# Fitting a nanobody to the VapC45 PIN-like domain

A binder for this site has to cover exposed hydrophobic side chains while accommodating the polar and charged groups around them. The site is a mostly helical surface on a bacterial VapC45 PIN-like domain-containing protein, and the binder is a 118-residue nanobody.

Target sequence: MVNLLNPELRVRDLRKLVAPYLHEVKWDRGVDETSEWVLASHEDNAHKSNLISWLNSKNISGTFEVIITDKAWSNLRYLNWSQLLFGLASYFDQENILIISSDRTWVMEYSPQQIVRFGQW

Starting nanobody: EVQLVESGGGLVQPGGSLTLSCAASGFTFSDYGMAWYRQAPGKKRELVAGILTDGDTFYMDSVKGRFTISRDNAKNSVYLQMNSLRAEDTAVYYCAAYDFGPNYKEYWGQGTLVTVSS

The predicted pose of the binder on its target:
């Protein structure tokens, strides 16, 4: 069982456990089921409500820990799910972002085009 | 009928301190997570700090060690203690309430201005 919270793991180790396997992710269908991408505009209340409802459907505990990082793995941070939801507008901004479950079973990818997808290994 | 009313904003010198308060009404306060956001002129609104229903707290990196969020469920209030203020902390500060449960809800206050200037 993979545990990305293991304090012996360096950023380099975390990247090796995740980055080579990203193309193996099976992406869930989005809100309208025609795409894996969900609109994540924090300026549009309808998009925000749909996004939150879709994320809630993933049934992730608010205390579940995740890793958020840029694609270069230069700015890595640990959060729980509730903290991520509170900060979506701050994290979903002008950079590509990966959000990885601490057990490495699912991942989210945000694109600066204001779209996000959720997938599982 | 939901209201979030911020207070405590004002003019303060760099290095100074301020306490923001947010009084909530019209919903079951203890069931909501609470947060402070800020918006500087010409910038997007950004999360500053949050406090969960169980009292667990989190902060954005730029304010860690300087700001403290707290809540008092008996007074239906959330607070932001801001220490070691800097010019870049100048913004309108907004109180927000979130229920991320099956019936997602989000409420916002009108904001209180904090100006950090010599």
């Amino acid at each position: 069982m993979v545990n990305l919270l293991n304090p012996e793991l360096r950023v380099r180790d975390l990247r090796k456990l995740v980055a080579p396997y990203l193309h193996e992710v099976k992406w869930d269908r989005g809100v309208d089921e025609t795409s894996e991408w969900v609109l994540a505009s924090h300026e549009d209340n309808a998009h925000k409500s749909n996004l939150i409802s879709w994320l809630n459907s993933k049934n992730i505990s608010g205390t579940f820990e995740v890793i958020i990082t840029d694609k270069a793995w230069s700015n890595l941070r640990y959060l729980n799910w509730s903290q991520l939801l509170f900060g979506l507008a701050s994290y979903f901004d002008q950079e590509n972002i990966l959000i990885i479950s601490s057990d490495r079973t699912w991942v989210m990818e945000y694109s600066p085009q204001q779209i996000v997808r959720f997938g599982q290994w | 009928e939901v209201q979030l009313v911020e207070s405590g904003g004002g003019l303060v010198q760099p290095g100074g301190s301020l306490t923001l308060s947010c009084a909530a009404s019209g919903f079951t306060f203890s069931d909501y997570g609470m947060a402070w956001y800020r918006q500087a002129p010409g910038k997007k609104r950004e999360l500053v700090a949050g406090i969960l229903t169980d009292g667990d707290t989190f902060y954005m990196d730029s304010v860690k060690g300087r700001f403290t969020i707290s809540r008092d469920n008996a007074k239906n209030s959330v607070y932001l203690q801001m220490n070691s203020l800097r010019a870049e902390d100048t913004a309108v500060y907004y109180c927000a309430a979130y229920d991320f449960g099956p019936n997602y809800k989000e409420y916002w206050g009108q904001g209180t201005l904090v100006t950090v200037s010599s």

All structures and binding effects here are computed estimates, untested by experiment. Numbering runs sequentially along each chain and follows no antibody scheme.

In the starting model, target Phe86 is surrounded by binder Ala35 in CDR1, Leu47 in the framework, Leu52 and Phe58 in CDR2, and Tyr98 and Phe100 in CDR3. Binder Tyr37 hydrogen-bonds to its backbone. Binder Phe100 and Tyr104 cover target Ile52, while binder Asp61 and Glu106 form salt bridges with target Arg77 and Lys48, respectively.

Each mutant is made from the incumbent, the best design so far, and judged against it.

## Tyrosine 98 to methionine

Per the model, changing tyrosine 98 to methionine probably enhances recognition of the target. Both side chains rest against target Phe86, but with methionine in this CDR3 position, binder Tyr37 also packs against that ring. A plausible reading is that a slim, flexible hydrophobic chain lets its neighbours close around the phenylalanine more snugly. This mutant becomes the incumbent.

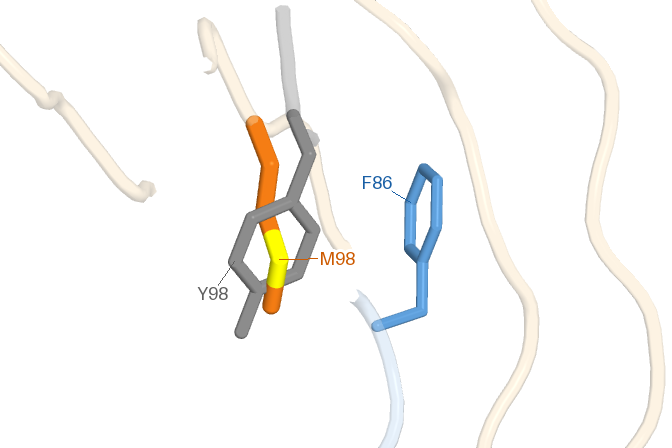
Tyrosine 98 to methionine beside target Phe86, with the old side chain gray, the new one orange and the target blue. In every panel, a dashed line is a polar contact in that particular model; some don't hold up in repeat predictions, and the text doesn't count them.

## Phenylalanine 100 to tyrosine

Mutating phenylalanine 100 to tyrosine gives what is predicted to be a far poorer binder than the incumbent. In CDR3, Phe100 lies across target Ile52, Leu85 and Phe86, and its backbone hydrogen-bonds to target Asn56. The mutant cannot be placed reliably, so its contacts are unknown. The added hydroxyl may be hard to accommodate in such a nonpolar patch, and Phe100 stays.

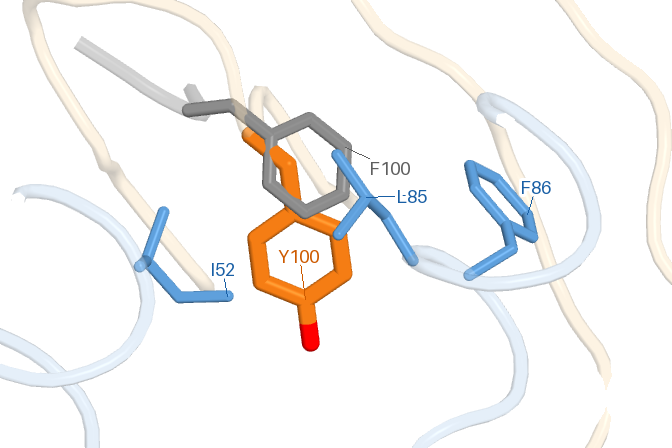
Phenylalanine 100 to tyrosine, with target Ile52, Leu85 and Phe86.

## Phenylalanine 58 to tyrosine

Here, changing phenylalanine 58 to tyrosine lowers predicted binding. The incumbent's CDR2 ring touches target Ser82, Gln83 and Phe86, whereas tyrosine keeps only Gln83. Binder Tyr37 also stops packing against target Phe86. The hydroxyl may shift the ring out of a close fit and disturb its neighbours. The mutation is dropped.

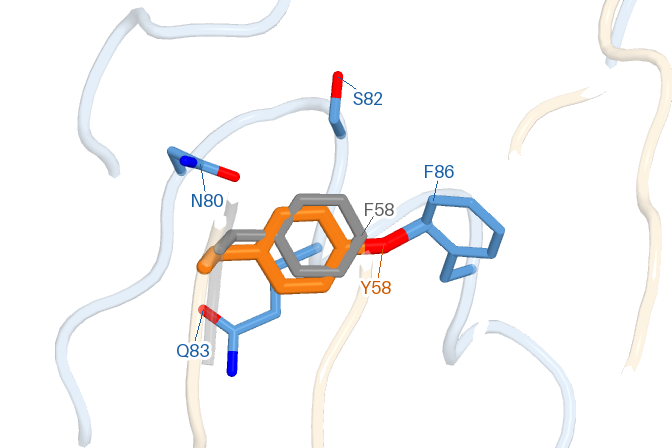
Phenylalanine 58 to tyrosine, with target Asn80, Ser82, Gln83 and Phe86.

## Glutamate 106 to glutamine

Modelled binding is much weaker after changing glutamate 106 to glutamine. This CDR3 glutamate forms a salt bridge with target Lys48, and the mutant yields no trustworthy bound structure. Glutamine is nearly the same size but neutral, which suggests that the negative charge is what matters opposite the lysine. Glu106 is retained.

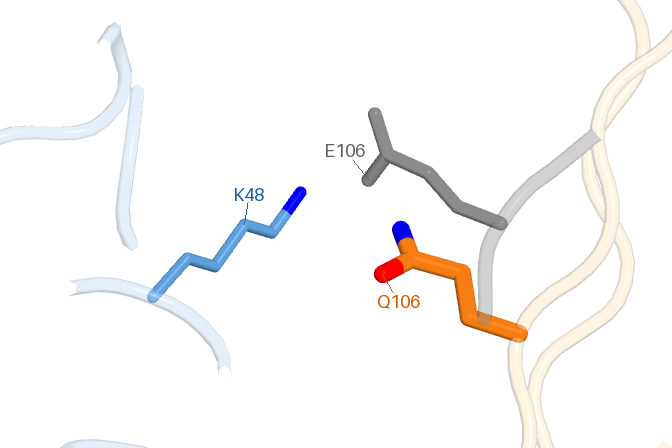
Glutamate 106 to glutamine, with target Lys48.

## Methionine 98 to tryptophan

According to the model, changing methionine 98 to tryptophan probably impairs recognition severely. Methionine sits against target Phe86, while the tryptophan mutant has no dependable placement on the target. A large, rigid indole probably overfills a space shared with several other binder side chains. Met98 remains.

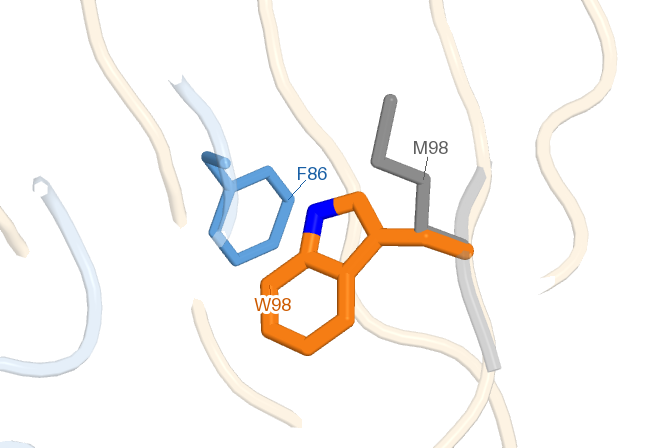
Methionine 98 to tryptophan, overlaid on the incumbent's pose, with target Phe86.

## Tyrosine 104 to proline

With tyrosine 104 changed to proline, the nanobody is expected to be a much poorer binder than the incumbent. The tyrosine covers target Ile52, and the mutant's binding mode is unresolved. Proline removes the aromatic surface, eliminates a backbone NH and constrains CDR3, and any of these could be responsible. The incumbent stands.

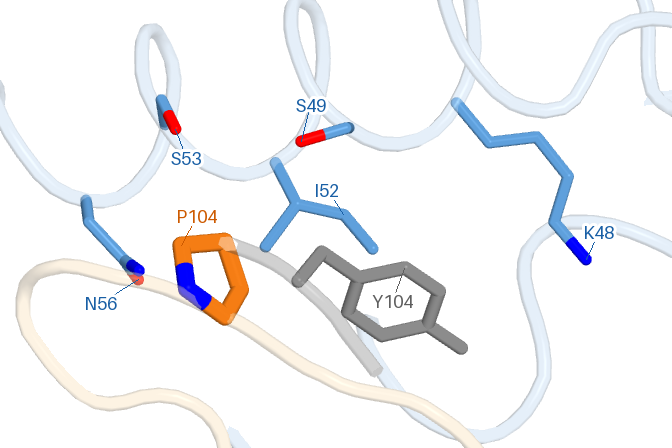
Tyrosine 104 to proline, with target Lys48, Ser49, Ile52, Ser53 and Asn56.

## Alanine 35 to isoleucine

In CDR1, changing alanine 35 to isoleucine sharply lowers computed binding. Alanine meets target Phe86 with only a methyl group for a side chain. No credible complex emerges for the mutant, but a branched chain plausibly takes up room that the target ring needs, outweighing any benefit from extra hydrophobicity. Ala35 is kept.

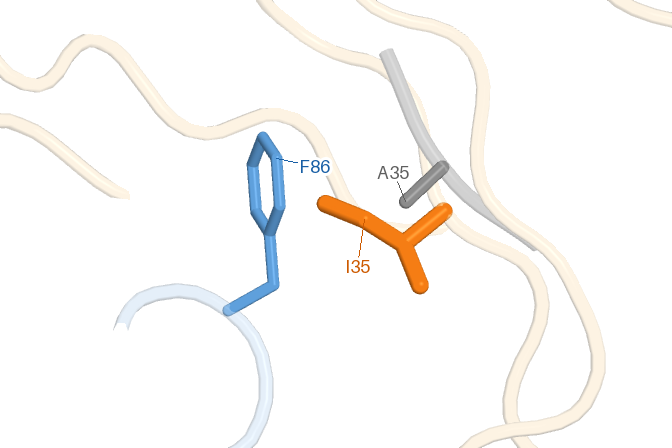
Alanine 35 to isoleucine, with target Phe86.

## Phenylalanine 58 to alanine

Binding after changing phenylalanine 58 to alanine is predicted to be weaker. Alanine still touches target Gln83 but no longer reaches Ser82 or Phe86. Elsewhere, binder Tyr104 gains a backbone hydrogen bond to target Ser49, which apparently does not make up for the missing ring. The mutant is set aside.

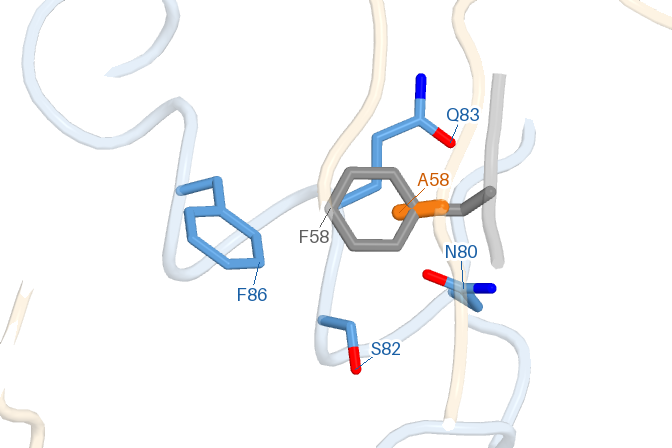
Phenylalanine 58 to alanine, with target Asn80, Ser82, Gln83 and Phe86.

## Glycine 33 to aspartate

The model suggests that changing glycine 33 to aspartate impairs recognition of the target. This CDR1 glycine only grazes target Phe86, whereas aspartate presses against it, and binder Pro102 gains a backbone hydrogen bond to target Ser53. Added contact need not help: the new side chain may crowd the ring, and a carboxylate there would lose some of its surrounding water. Gly33 stays.

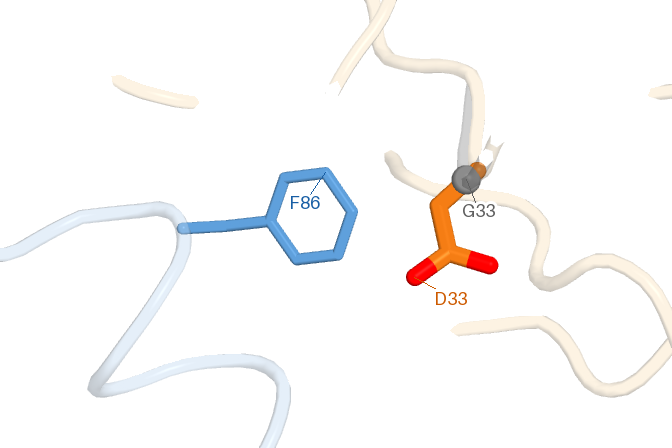
Glycine 33 to aspartate, with target Phe86.

## Glycine 101 to tyrosine

Mutating glycine 101 to tyrosine gives a binder predicted to be roughly on par with the incumbent. Either residue at this CDR3 position makes only glancing contact with target Asn56. Binder Leu47 gains a backbone hydrogen bond to target Ser90, but binder Tyr37 and Leu47 lose their packing against target Phe86, and binder Phe58 loses target Ser82. These shifts may offset one another, and the mutation is not carried forward.

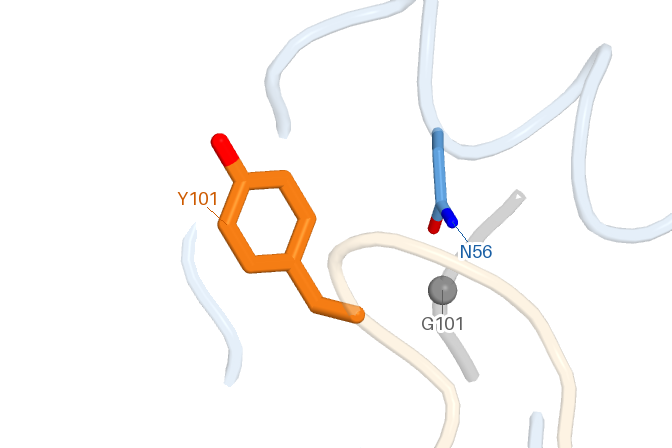
Glycine 101 to tyrosine, with target Asn56.

## Glycine 33 to histidine

Here, changing glycine 33 to histidine reduces modelled binding. Glycine lies just at the edge of target Phe86, and the mutant's position is too uncertain to assign contacts. Histidine and aspartate differ chemically yet both fare worse, which points toward limited room or a backbone shape that suits glycine. The incumbent is unchanged.

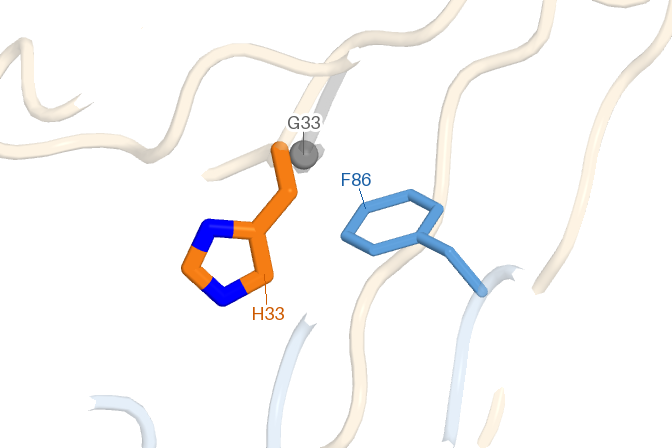
Glycine 33 to histidine, with target Phe86.

## Leucine 52 to threonine

Computed binding is stronger after changing leucine 52 to threonine. In the incumbent, this CDR2 leucine packs against target Ser82, which threonine merely brushes. Binder Tyr37 also loses its packing against target Phe86, so the contacts do not explain the gain. A smaller, more polar residue may simply suit the neighbourhood of a serine. The mutant becomes the incumbent, carrying Thr52 and Met98.

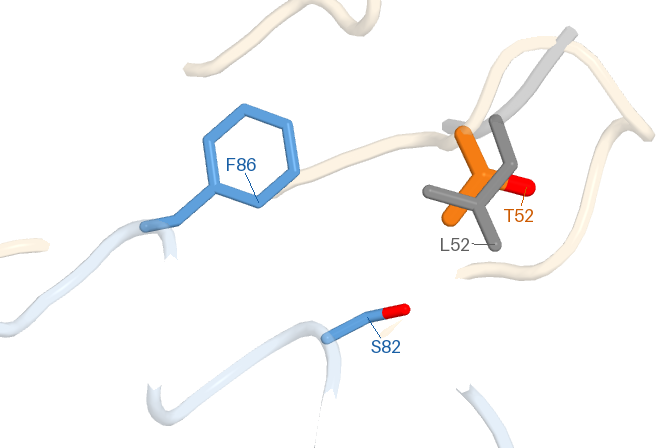
Leucine 52 to threonine, with target Ser82 and Phe86.

## Proline 102 to aspartate

Per the model, changing proline 102 to aspartate probably improves recognition of the target. Proline has no consistent partner across the interface, whereas aspartate hydrogen-bonds to target Asn56. A carboxylate is a good acceptor for an asparagine amide, so this bond is a likely source of the gain, although freeing the CDR3 backbone could also contribute. Asp102 joins Thr52 and Met98 in the new incumbent.

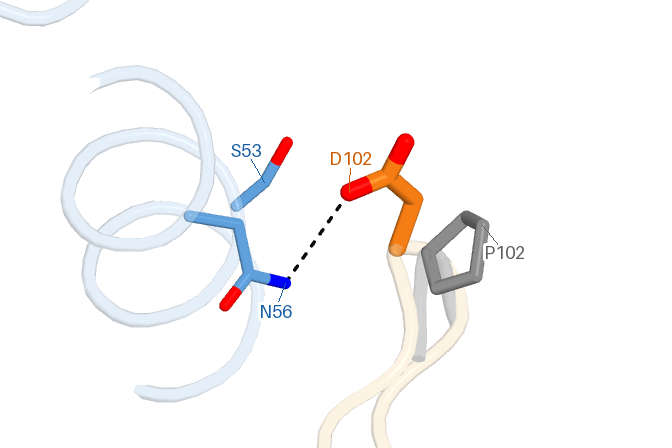
Proline 102 to aspartate, with target Ser53 and Asn56.

## Phenylalanine 58 to isoleucine

Changing phenylalanine 58 to isoleucine is expected to make a far poorer binder than the incumbent. Isoleucine touches the same target residues, Ser82, Gln83 and Phe86, so reaching them is evidently not enough. The losses appear elsewhere: binder Leu47 leaves target Gly87, and binder Asp102 loses its hydrogen bond to target Asn56. A branched chain in place of a flat ring may alter how the whole nanobody sits. Phe58 is retained.

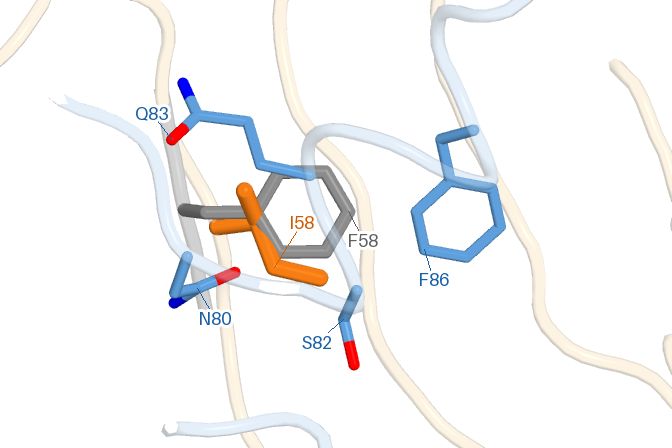
Phenylalanine 58 to isoleucine, with target Asn80, Ser82, Gln83 and Phe86.

## Glycine 33 to tyrosine

Here, changing glycine 33 to tyrosine greatly lowers predicted binding. Where glycine scarcely meets target Phe86, tyrosine packs against it and hydrogen-bonds to target Ser82. However, binder Leu47 loses contact with target Gly87, and binder Tyr59 loses a backbone hydrogen bond to target Gln83. The added bulk may win local contacts at the expense of the wider fit. Gly33 remains.

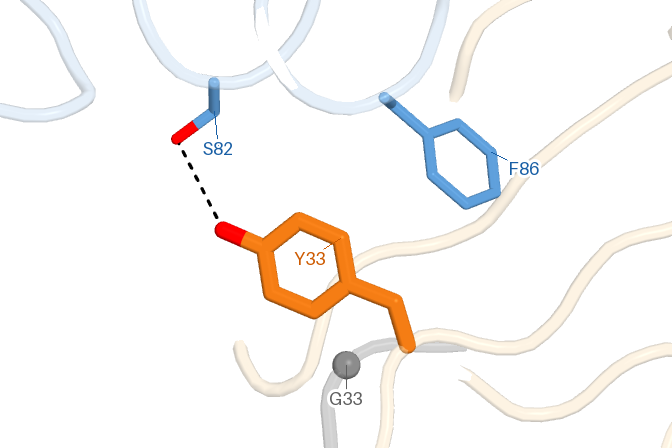
Glycine 33 to tyrosine, with target Ser82 and Phe86.

## Glutamate 106 to phenylalanine

Binding after changing glutamate 106 to phenylalanine is computed to be far weaker. The mutation removes the carboxylate that pairs with target Lys48, and the model finds no convincing arrangement for the complex. With both a neutral amide and an aromatic ring faring badly, a need for negative charge is the simplest inference. Glu106 stays.

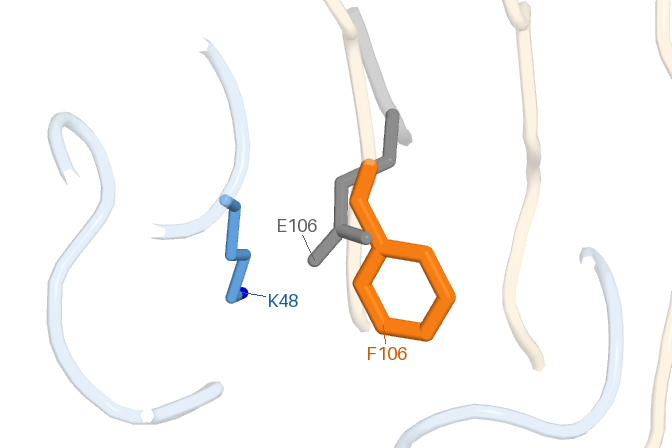
Glutamate 106 to phenylalanine, with target Lys48.

## Tyrosine 104 to phenylalanine

In the model, changing tyrosine 104 to phenylalanine probably leaves recognition of the target intact. Both rings lie against target Lys48 and Ile52, and phenylalanine adds packing and a backbone hydrogen bond with target Ser49, to no clear advantage. The ring appears to do the useful work, with the hydroxyl dispensable. The incumbent keeps Tyr104.

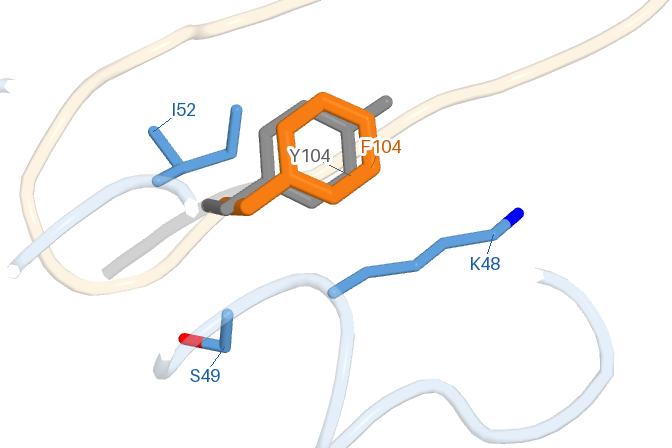
Tyrosine 104 to phenylalanine, with target Lys48, Ser49 and Ile52.

## The resulting design

The best design combines tyrosine 98 to methionine, leucine 52 to threonine and proline 102 to aspartate. It is predicted to bind far better than the starting nanobody, and its interface is modelled with confidence.

Final nanobody: EVQLVESGGGLVQPGGSLTLSCAASGFTFSDYGMAWYRQAPGKKRELVAGITTDGDTFYMDSVKGRFTISRDNAKNSVYLQMNSLRAEDTAVYYCAAMDFGDNYKEYWGQGTLVTVSS

Target Phe86 is enclosed by binder Ala35, Tyr37, Leu47, Phe58, Met98 and Phe100. The Tyr37 packing that disappears on introducing Thr52 is present again in this model. In the framework, binder Lys44 forms a salt bridge with target Asp93, and binder Arg45 makes a backbone hydrogen bond to target Ser90. The starting salt bridge between binder Asp61 and target Arg77 is no longer seen.

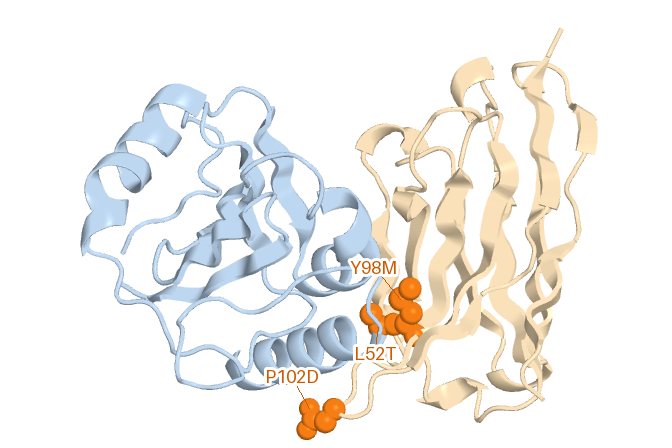
The final complex, with the target pale blue, the binder pale orange and the side chains that differ from the start as orange spheres.

## What this target wants from a binder

The predictions favor a closely fitted hydrophobic pocket for target Phe86. On the binder, that means glycine at 33, a small alanine at 35, flexible methionine at 98 and plain phenyl rings at 58 and 100, the latter also covering target Ile52 and Leu85. Binder Tyr37 and Leu47 complete the pocket, although their tolerance for mutation is untested.

Around the pocket, the models favor binder Glu106 opposite target Lys48, an acceptor such as binder Asp102 beside target Asn56, and threonine over leucine at binder position 52. Binder position 104 takes either tyrosine or phenylalanine against target Ile52, and position 101 tolerates tyrosine without benefit.

The binder changes that the predictions disfavor are added bulk at 33 or 35, tryptophan at 98, a hydroxyl on the ring at 58 or 100, an aliphatic residue at 58, proline at 104 and loss of the negative charge at 106.